The target is a predicted PIN-domain nucleic acid-binding protein from Micromonospora.

Target sequence, possibly a single domain: MFLDANVLYSRTLRDWICLLALESAYDLRYSEDVLAEWMYRLRRKRPELSEHAIGGQRRKFVAAFPNGMVTGCSPGSVPCPPDPDDRHVLAAALHGGVDVLVTNDRQGREAFPPECVRDHLEVQTADEFLDHVAEASMDLVWRVLARQLDYYRRTRGTGD

Starting nanobody binder, numbered sequentially along the chain: QVQLVESGGGLVQPGGSLRLSCAASGFTLSDHLSSWVRQAPGEGFEWVSSIWPSGIVRDGDSAKGRFTTSRDDAKNTLYLQMSNLQPEDTGVYYCATLEVEGGRLQLDSWGQGTQVTVSS

Here is the predicted structure of the unmutated complex.
């Protein structure tokens, strides 16, 4: 799956999508242009964050998914969508050969209309994607929860 | 202060019903993966159900067909509606929230629990 920048900007969505990718539920793909757009939005919307903190988020994300970078694509290689700022997302998703493009646009079809995407590429919201993978992820969730509850119960329970 | 408080437990006869509540304070419940777990005396924890930030629910084997998990975002409260309770459902029921921190899933908060006892 390929991530739009507006998914990366949402900490809650980013954290869950990245966790599930690290646990091998799916392959996570992205581009330099999507990272640049994420950083640009973060600087504009969160001016209180230092450049060290902003750069740290980018570095941490790339370090977690070093093989997810899609390179060697050109936004001019696709005729749409009409908004040039969205063409780089579609071009990279298609070049990366992914099955799913995930965007936080509630009206994701309007930003990436069916005539712009090929038959094998699906556009989903982050919520739609998480619903799709939620069943496969519950073994991981349960293992983490059970281990941490046992630890904290033993250290803070009735003997705290 | 971040806090989860369970309530609604008690003594019920086999076949009975209970509704558990988990009130959250100091954080927004719908930003987290929230779970109901239970522990019978002398046993480990058992997963009952989970609700994702999106509102999607996933049930464990013990909950399927008998228990319903929901969340009221306006009240910042998680619910577990239990029906057709049996003695093996006896235990302490906890709510717990998970977050992702530093690329890892971690327990964020959990409560003191509420006792459910199913006995004739």
């Amino acid at each position: 799956m390929f991530l739009d920048a507006n998914v990366l900007y949402s900490r809650t969505l980013r954290d869950w999508i990245c966790l599930l990718a690290l646990e091998s539920a799916y392959d996570l793909r992205y581009s330099e242009d999507v990272l640049a757009e994420w950083m640009y939005r973060l600087r504009r919307k969160r001016p209180e964050l230092s450049e060290h903190a902003i750069g740290g988020q980018r570095r941490k994300f790339v370090a977690a998914f070093p093989n997810g970078m899609v390179t060697g694509c050109s936004p001019g290689s696709v005729p749409c969508p009409p908004d040039p700022d969205d063409r780089h997302v579609l071009a990279a998703a298609l070049h990366g050969g992914v099955d799913v493009l995930v965007t936080n646009d509630r009206q994701g079809r309007e930003a990436f209309p069916p005539e712009c995407v090929r038959d094998h590429l699906e556009v989903q919201t982050a919520d739609e994607f998480l619903d799709h993978v939620a069943e496969a992820s519950m073994d991981l969730v349960w293992r983490v929860l059970a281990r941490q509850l046992d630890y904290y119960r033993r250290t803070r329970g009735t003997g705290d | 202060q971040v806090q989860l408080v369970e309530s609604g437990g008690g003594l019920v006869q086999p076949g009975g019903s209970l509704r558990l509540s988990c009130a959250a304070s100091g954080f927004t419940l719908s930003d987290h993966l929230s779970s109901w777990v239970r522990q019978a005396p002398g046993e480990g924890f058992e997963w009952v159900s989970s609700i994702w930030p999106s509102g999607i629910v996933r049930d464990g084997d013990s909950a399927k067909g008998r228990f319903t998990t929901s969340r009221d975002d306006a009240k910042n409260t998680l619910y577990l509606q239990m029906s057709n309770l049996q003695p093996e459902d006896t235990g302490v029921y906890y709510c717990a929230t998970l977050e992702v921190e530093g690329g890892r899933l971690q327990l964020d908060s959990w409560g003191q629990g509420t006792q459910v006892t199913v006995s004739s």

All structures and binding outcomes here are computed predictions, and none has been measured in an experiment.

## Round 1: Position 103

What does G103->D do in the binder's CDR3?

Result: Predicted affinity is essentially unchanged, and the starting design remains the current lead. Both glycine and aspartate only graze target L19 and L22, so the added charge has little to interact with.

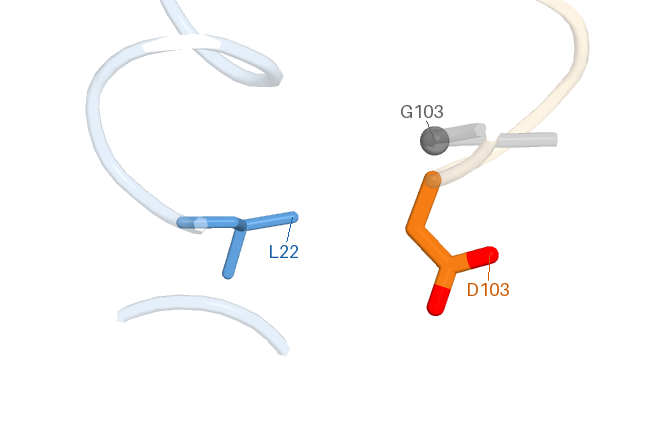
G103->D near target L22, with the old side chain in gray, the new one in orange and target residues in blue. In every panel, a dashed line is a polar contact in that particular model; some don't hold up in repeat predictions, and the text doesn't count them.

## Round 2: Position 98

How does L98->F, also in CDR3, affect the design?

Result: The edit is expected to reduce affinity and is dropped. Leucine rests against target L145, whereas the phenylalanine variant cannot be placed reliably. A rigid ring may fit poorly against this helix.

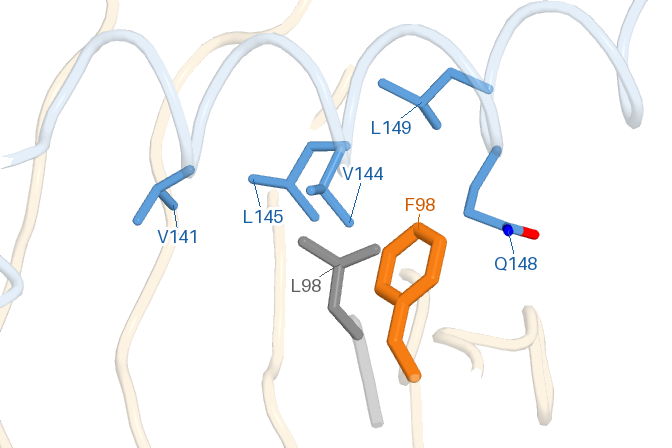
L98->F beside target V141, V144, L145, Q148 and L149.

## Round 3: Positions 54, 100 and 103

What happens with S54->W/V100->I/G103->D?

Result: The combination outperforms in silico and becomes the current lead. In CDR2, serine hardly reaches target D127, but tryptophan lies against target L13, W16 and L130. Binder I100 keeps valine's contacts with target D15, W16 and L19, while D103 stays peripheral. Covering more hydrophobic surface is a plausible explanation, though this round cannot apportion credit.

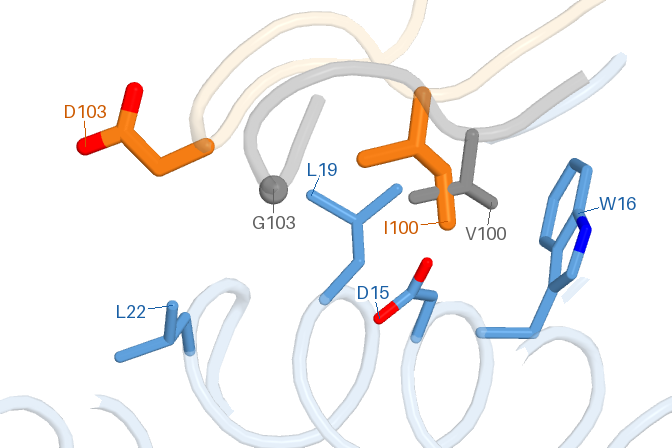
V100->I and G103->D with target D15, W16, L19 and L22.

## Round 4: Positions 33 and 108

What comes of L33->S in CDR1 together with D108->Y in CDR3?

Result: The pair is expected to enhance affinity, and both edits carry forward. Leucine touches target W16 and V141, while serine touches only W16. Neither residue at binder position 108 holds a lasting target contact, so the contacts alone do not explain the gain.

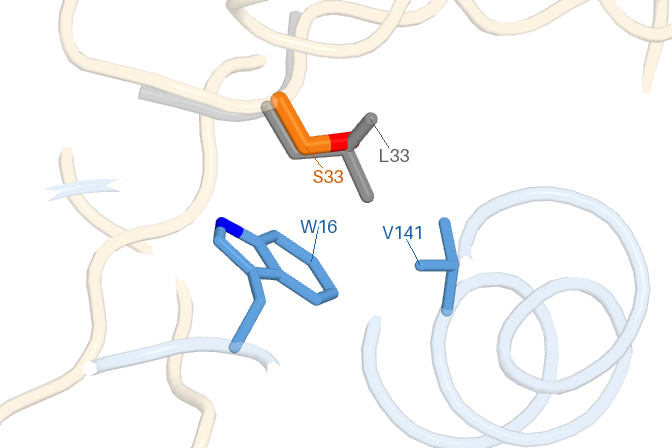
L33->S beside target W16 and V141.

## Round 5: Position 56

What is the effect of I56->M in CDR2?

Result: This edit is computed to be favorable and joins the current lead. Isoleucine touches target A134, and the longer, more flexible methionine reaches D131 too. Binder L98 also picks up target V144. That packing may outweigh the losses: binder W52 gives up target A134 and a hydrogen bond to S137, and binder W54 loses one to the target's L130 backbone.

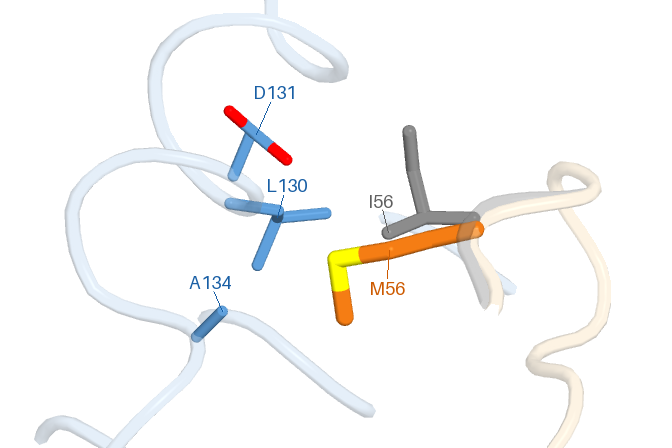
I56->M with target L130, D131 and A134.

## Round 6: Position 50

How does S50->N fare in CDR2?

Result: It underperforms in silico and is set aside. Serine just brushes target V141, whereas asparagine presses against it, and binder L98 loses target V144. A polar amide is probably a poor partner for this nonpolar surface.

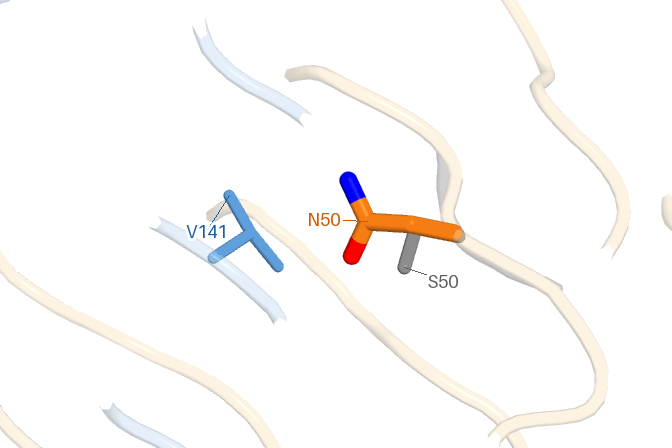
S50->N beside target V141.

## Round 7: Positions 50, 52 and 104

What about S50->N/W52->F/R104->K?

Result: The set is computed to be unfavorable, so the current lead stands. Binder N50 now meets target M138, and R58 gains target A134. Binder F52 retains tryptophan's partners, target W16, S137, M138 and V141, while K104, like arginine, only skims target L19. Since S50->N underperforms alone, the other edits cannot be judged individually.

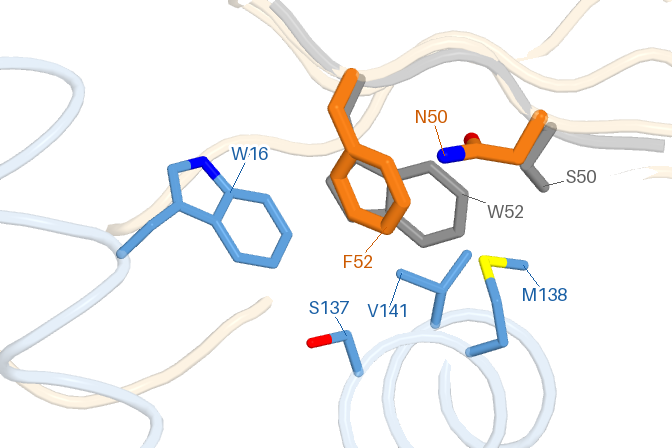
W52->F and S50->N with target W16, S137, M138 and V141.

## Round 8: Position 54

What does W54->A do?

Result: Affinity is expected to fall sharply, and tryptophan stays. Its broad ring spans target L13, W16, D127 and L130, and with only a methyl group here, the model finds no convincing binding arrangement. This suggests that binder W54 anchors the interface.

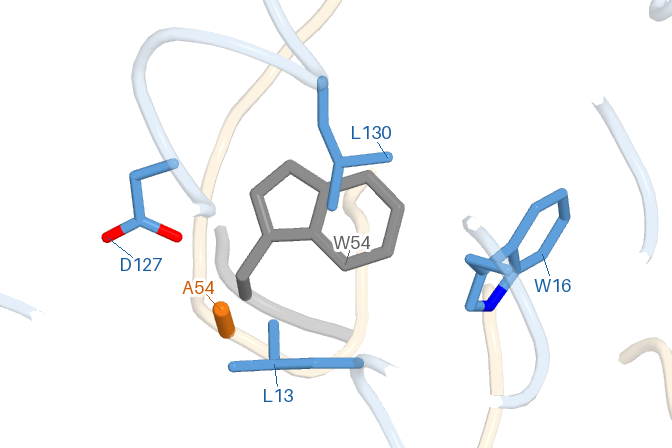
W54->A with target L13, W16, D127 and L130.

## Round 9: Position 105

How does CDR3 respond to L105->R?

Result: The variant underperforms badly in silico and is discarded. Leucine nestles among target W16, L19, L140, V141 and V144, while the arginine variant has no dependable predicted placement. Burying a charge among these hydrophobic side chains is likely costly.

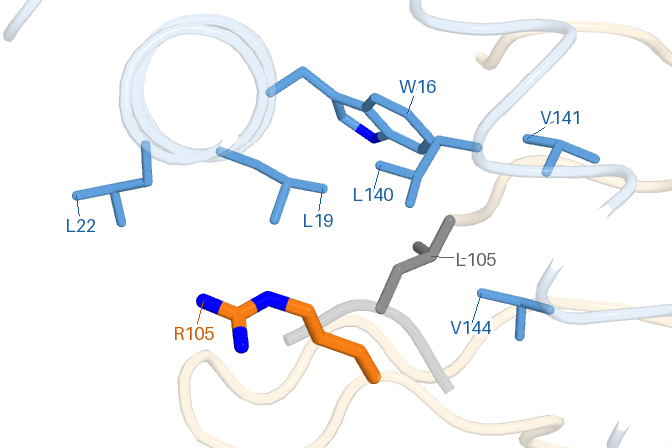
L105->R, overlaid on the earlier design's pose, with target W16, L19, L22, L140, V141 and V144.

## Round 10: Position 33

What happens when S33->L restores the starting residue?

Result: The reversal is expected to reduce affinity, so serine is kept. Leucine adds target V141 to the W16 contact, but binder W52 loses target S137, M138 and V141 while gaining A134. New polar contacts from binder R58 to target D131 and E135 apparently fail to compensate. Serine may help by leaving W52 room to settle.

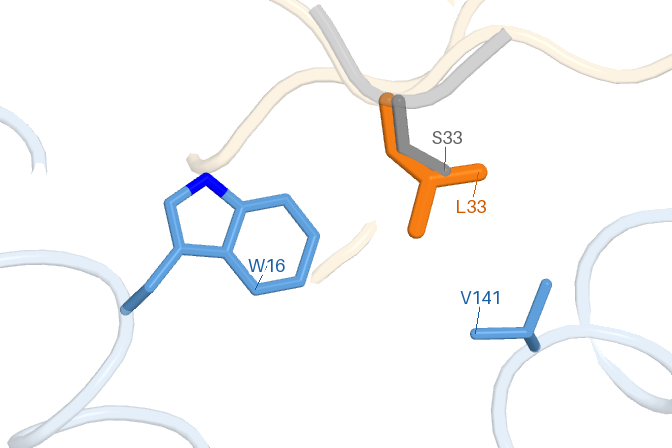
S33->L beside target W16 and V141.

## Round 11: Positions 54, 56 and 103

What does W54->F/M56->I/D103->G bring?

Result: Together these edits are computed to be unfavorable, and none is retained. Binder F54 keeps target L13 and L130 and adds V133, but loses W16 and D127. Binder I56 adds target L130 to methionine's contacts, and G103 remains marginal. Elsewhere, binder W52 and R58 gain contacts while L98 loses target V144. Either the smaller ring or the undoing of round 5 could be responsible.

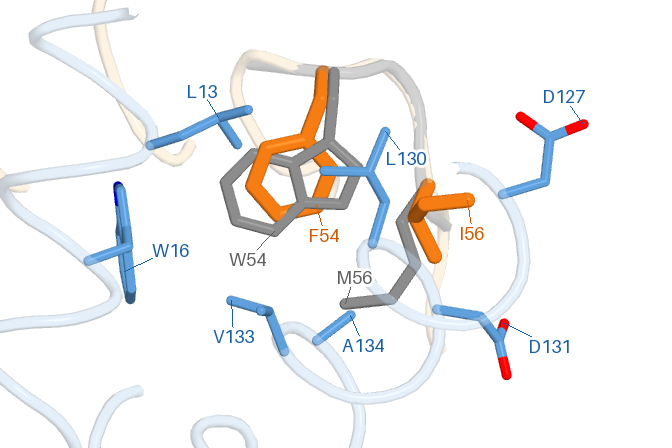
W54->F and M56->I with target L13, W16, D127, L130, D131, V133 and A134.

## Round 12: Positions 54, 58 and 100

How does W54->V/R58->K/I100->L compare with the current lead?

Result: It is expected to reduce affinity greatly and is dropped. No reliable complex emerges, so the new contacts are unknown. The edits replace the broad ring at binder position 54, the arginine that forms a salt bridge with target D131, and the isoleucine against target D15, W16 and L19. Losing tryptophan could suffice, given round 8, but its effect is not isolated here.

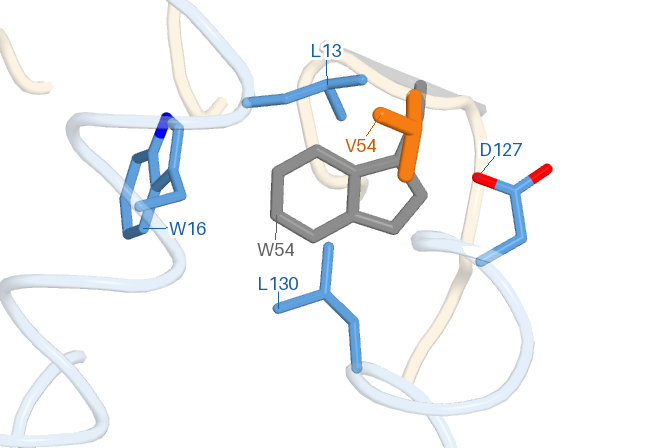
W54->V with target L13, W16, D127 and L130.

## Round 13: Position 100

What does I100->V do on its own?

Result: The edit is computed to be roughly neutral, and isoleucine remains. Valine holds target D15 and W16 but loses L19, a contact that seems to matter little at this position.

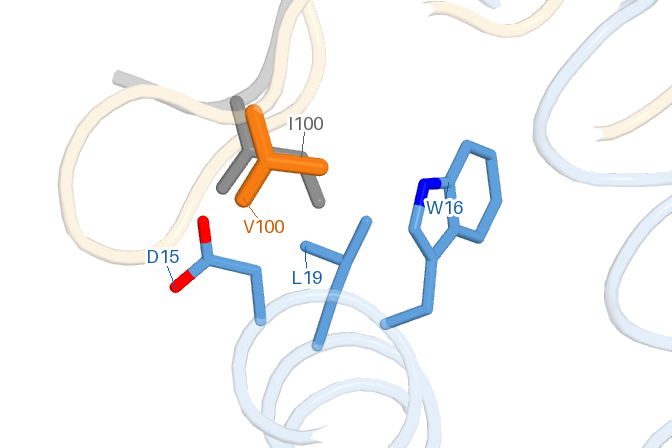
I100->V with target D15, W16 and L19.

## Round 14: Position 33

What is the effect of S33->N?

Result: Asparagine is computed to be strongly unfavorable and is not adopted. Like leucine, it reaches target V141 as well as W16. Binder D31 gains hydrogen bonds to target T12 and W16, and binder P53 meets W16. However, binder W54 loses target L13, binder L98 loses target V144, and the salt bridge from binder R58 disappears. Both larger residues tried here seem to disturb their neighbors.

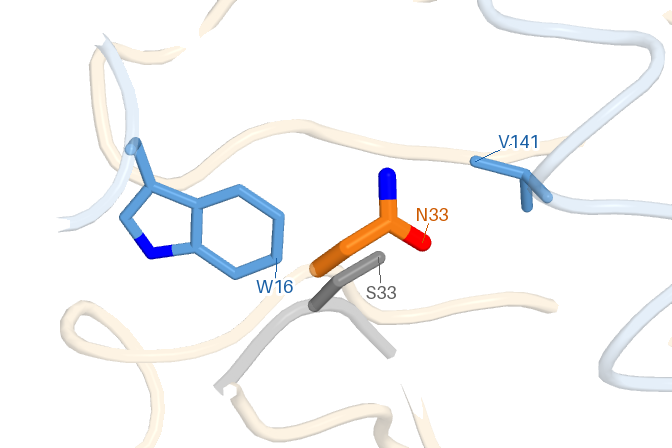
S33->N beside target W16 and V141.

## Round 15: Positions 100 and 103

What follows from I100->L/D103->S?

Result: The pair underperforms in silico, leaving the current lead in place. Binder L100 keeps target D15, W16 and L19, and S103 still only grazes target L19 and L22. Farther away, binder R58 gains target A134 and binder W110 loses target R153. These small shifts offer no clear explanation.

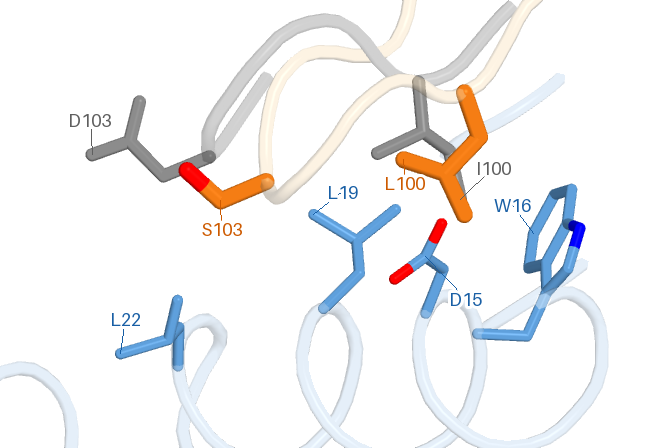
I100->L and D103->S with target D15, W16, L19 and L22.

## What this target wants

The best design is the one from round 5, carrying L33->S/S54->W/I56->M/V100->I/G103->D/D108->Y. It far outperforms the start in silico, with a confidently modelled interface.

Final sequence: QVQLVESGGGLVQPGGSLRLSCAASGFTLSDHSSSWVRQAPGEGFEWVSSIWPWGMVRDGDSAKGRFTTSRDDAKNTLYLQMSNLQPEDTGVYYCATLEIEGDRLQLYSWGQGTQVTVSS

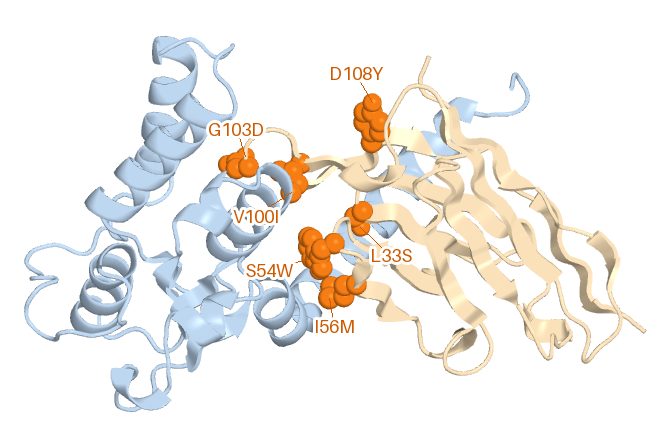
The final complex, with the target in pale blue, the binder in pale orange and side chains that differ from the start as orange spheres.

The predictions favor hydrophobic coverage of the target's helices, especially around W16 and V141. On the binder, that means a broad tryptophan at 54, leucine at 98 and 105, and a flexible methionine at 56. Position 100 accepts isoleucine or valine, while 103 accepts glycine or aspartate. Small serines are preferred at 33 and 50, flanking the contact that binder W52 makes with target V141.

Other modelled contacts are never tested singly. Binder R58 pairs with target D131, and binder L107 and framework residues V37, F45, W47 and W110 cover the target's surface from M138 to R156.

The predictions argue against shrinking binder position 54, putting a charge at 105 or a ring at 98, and enlarging 33 or 50. An extra contact is not expected to help if it unsettles the packing around it.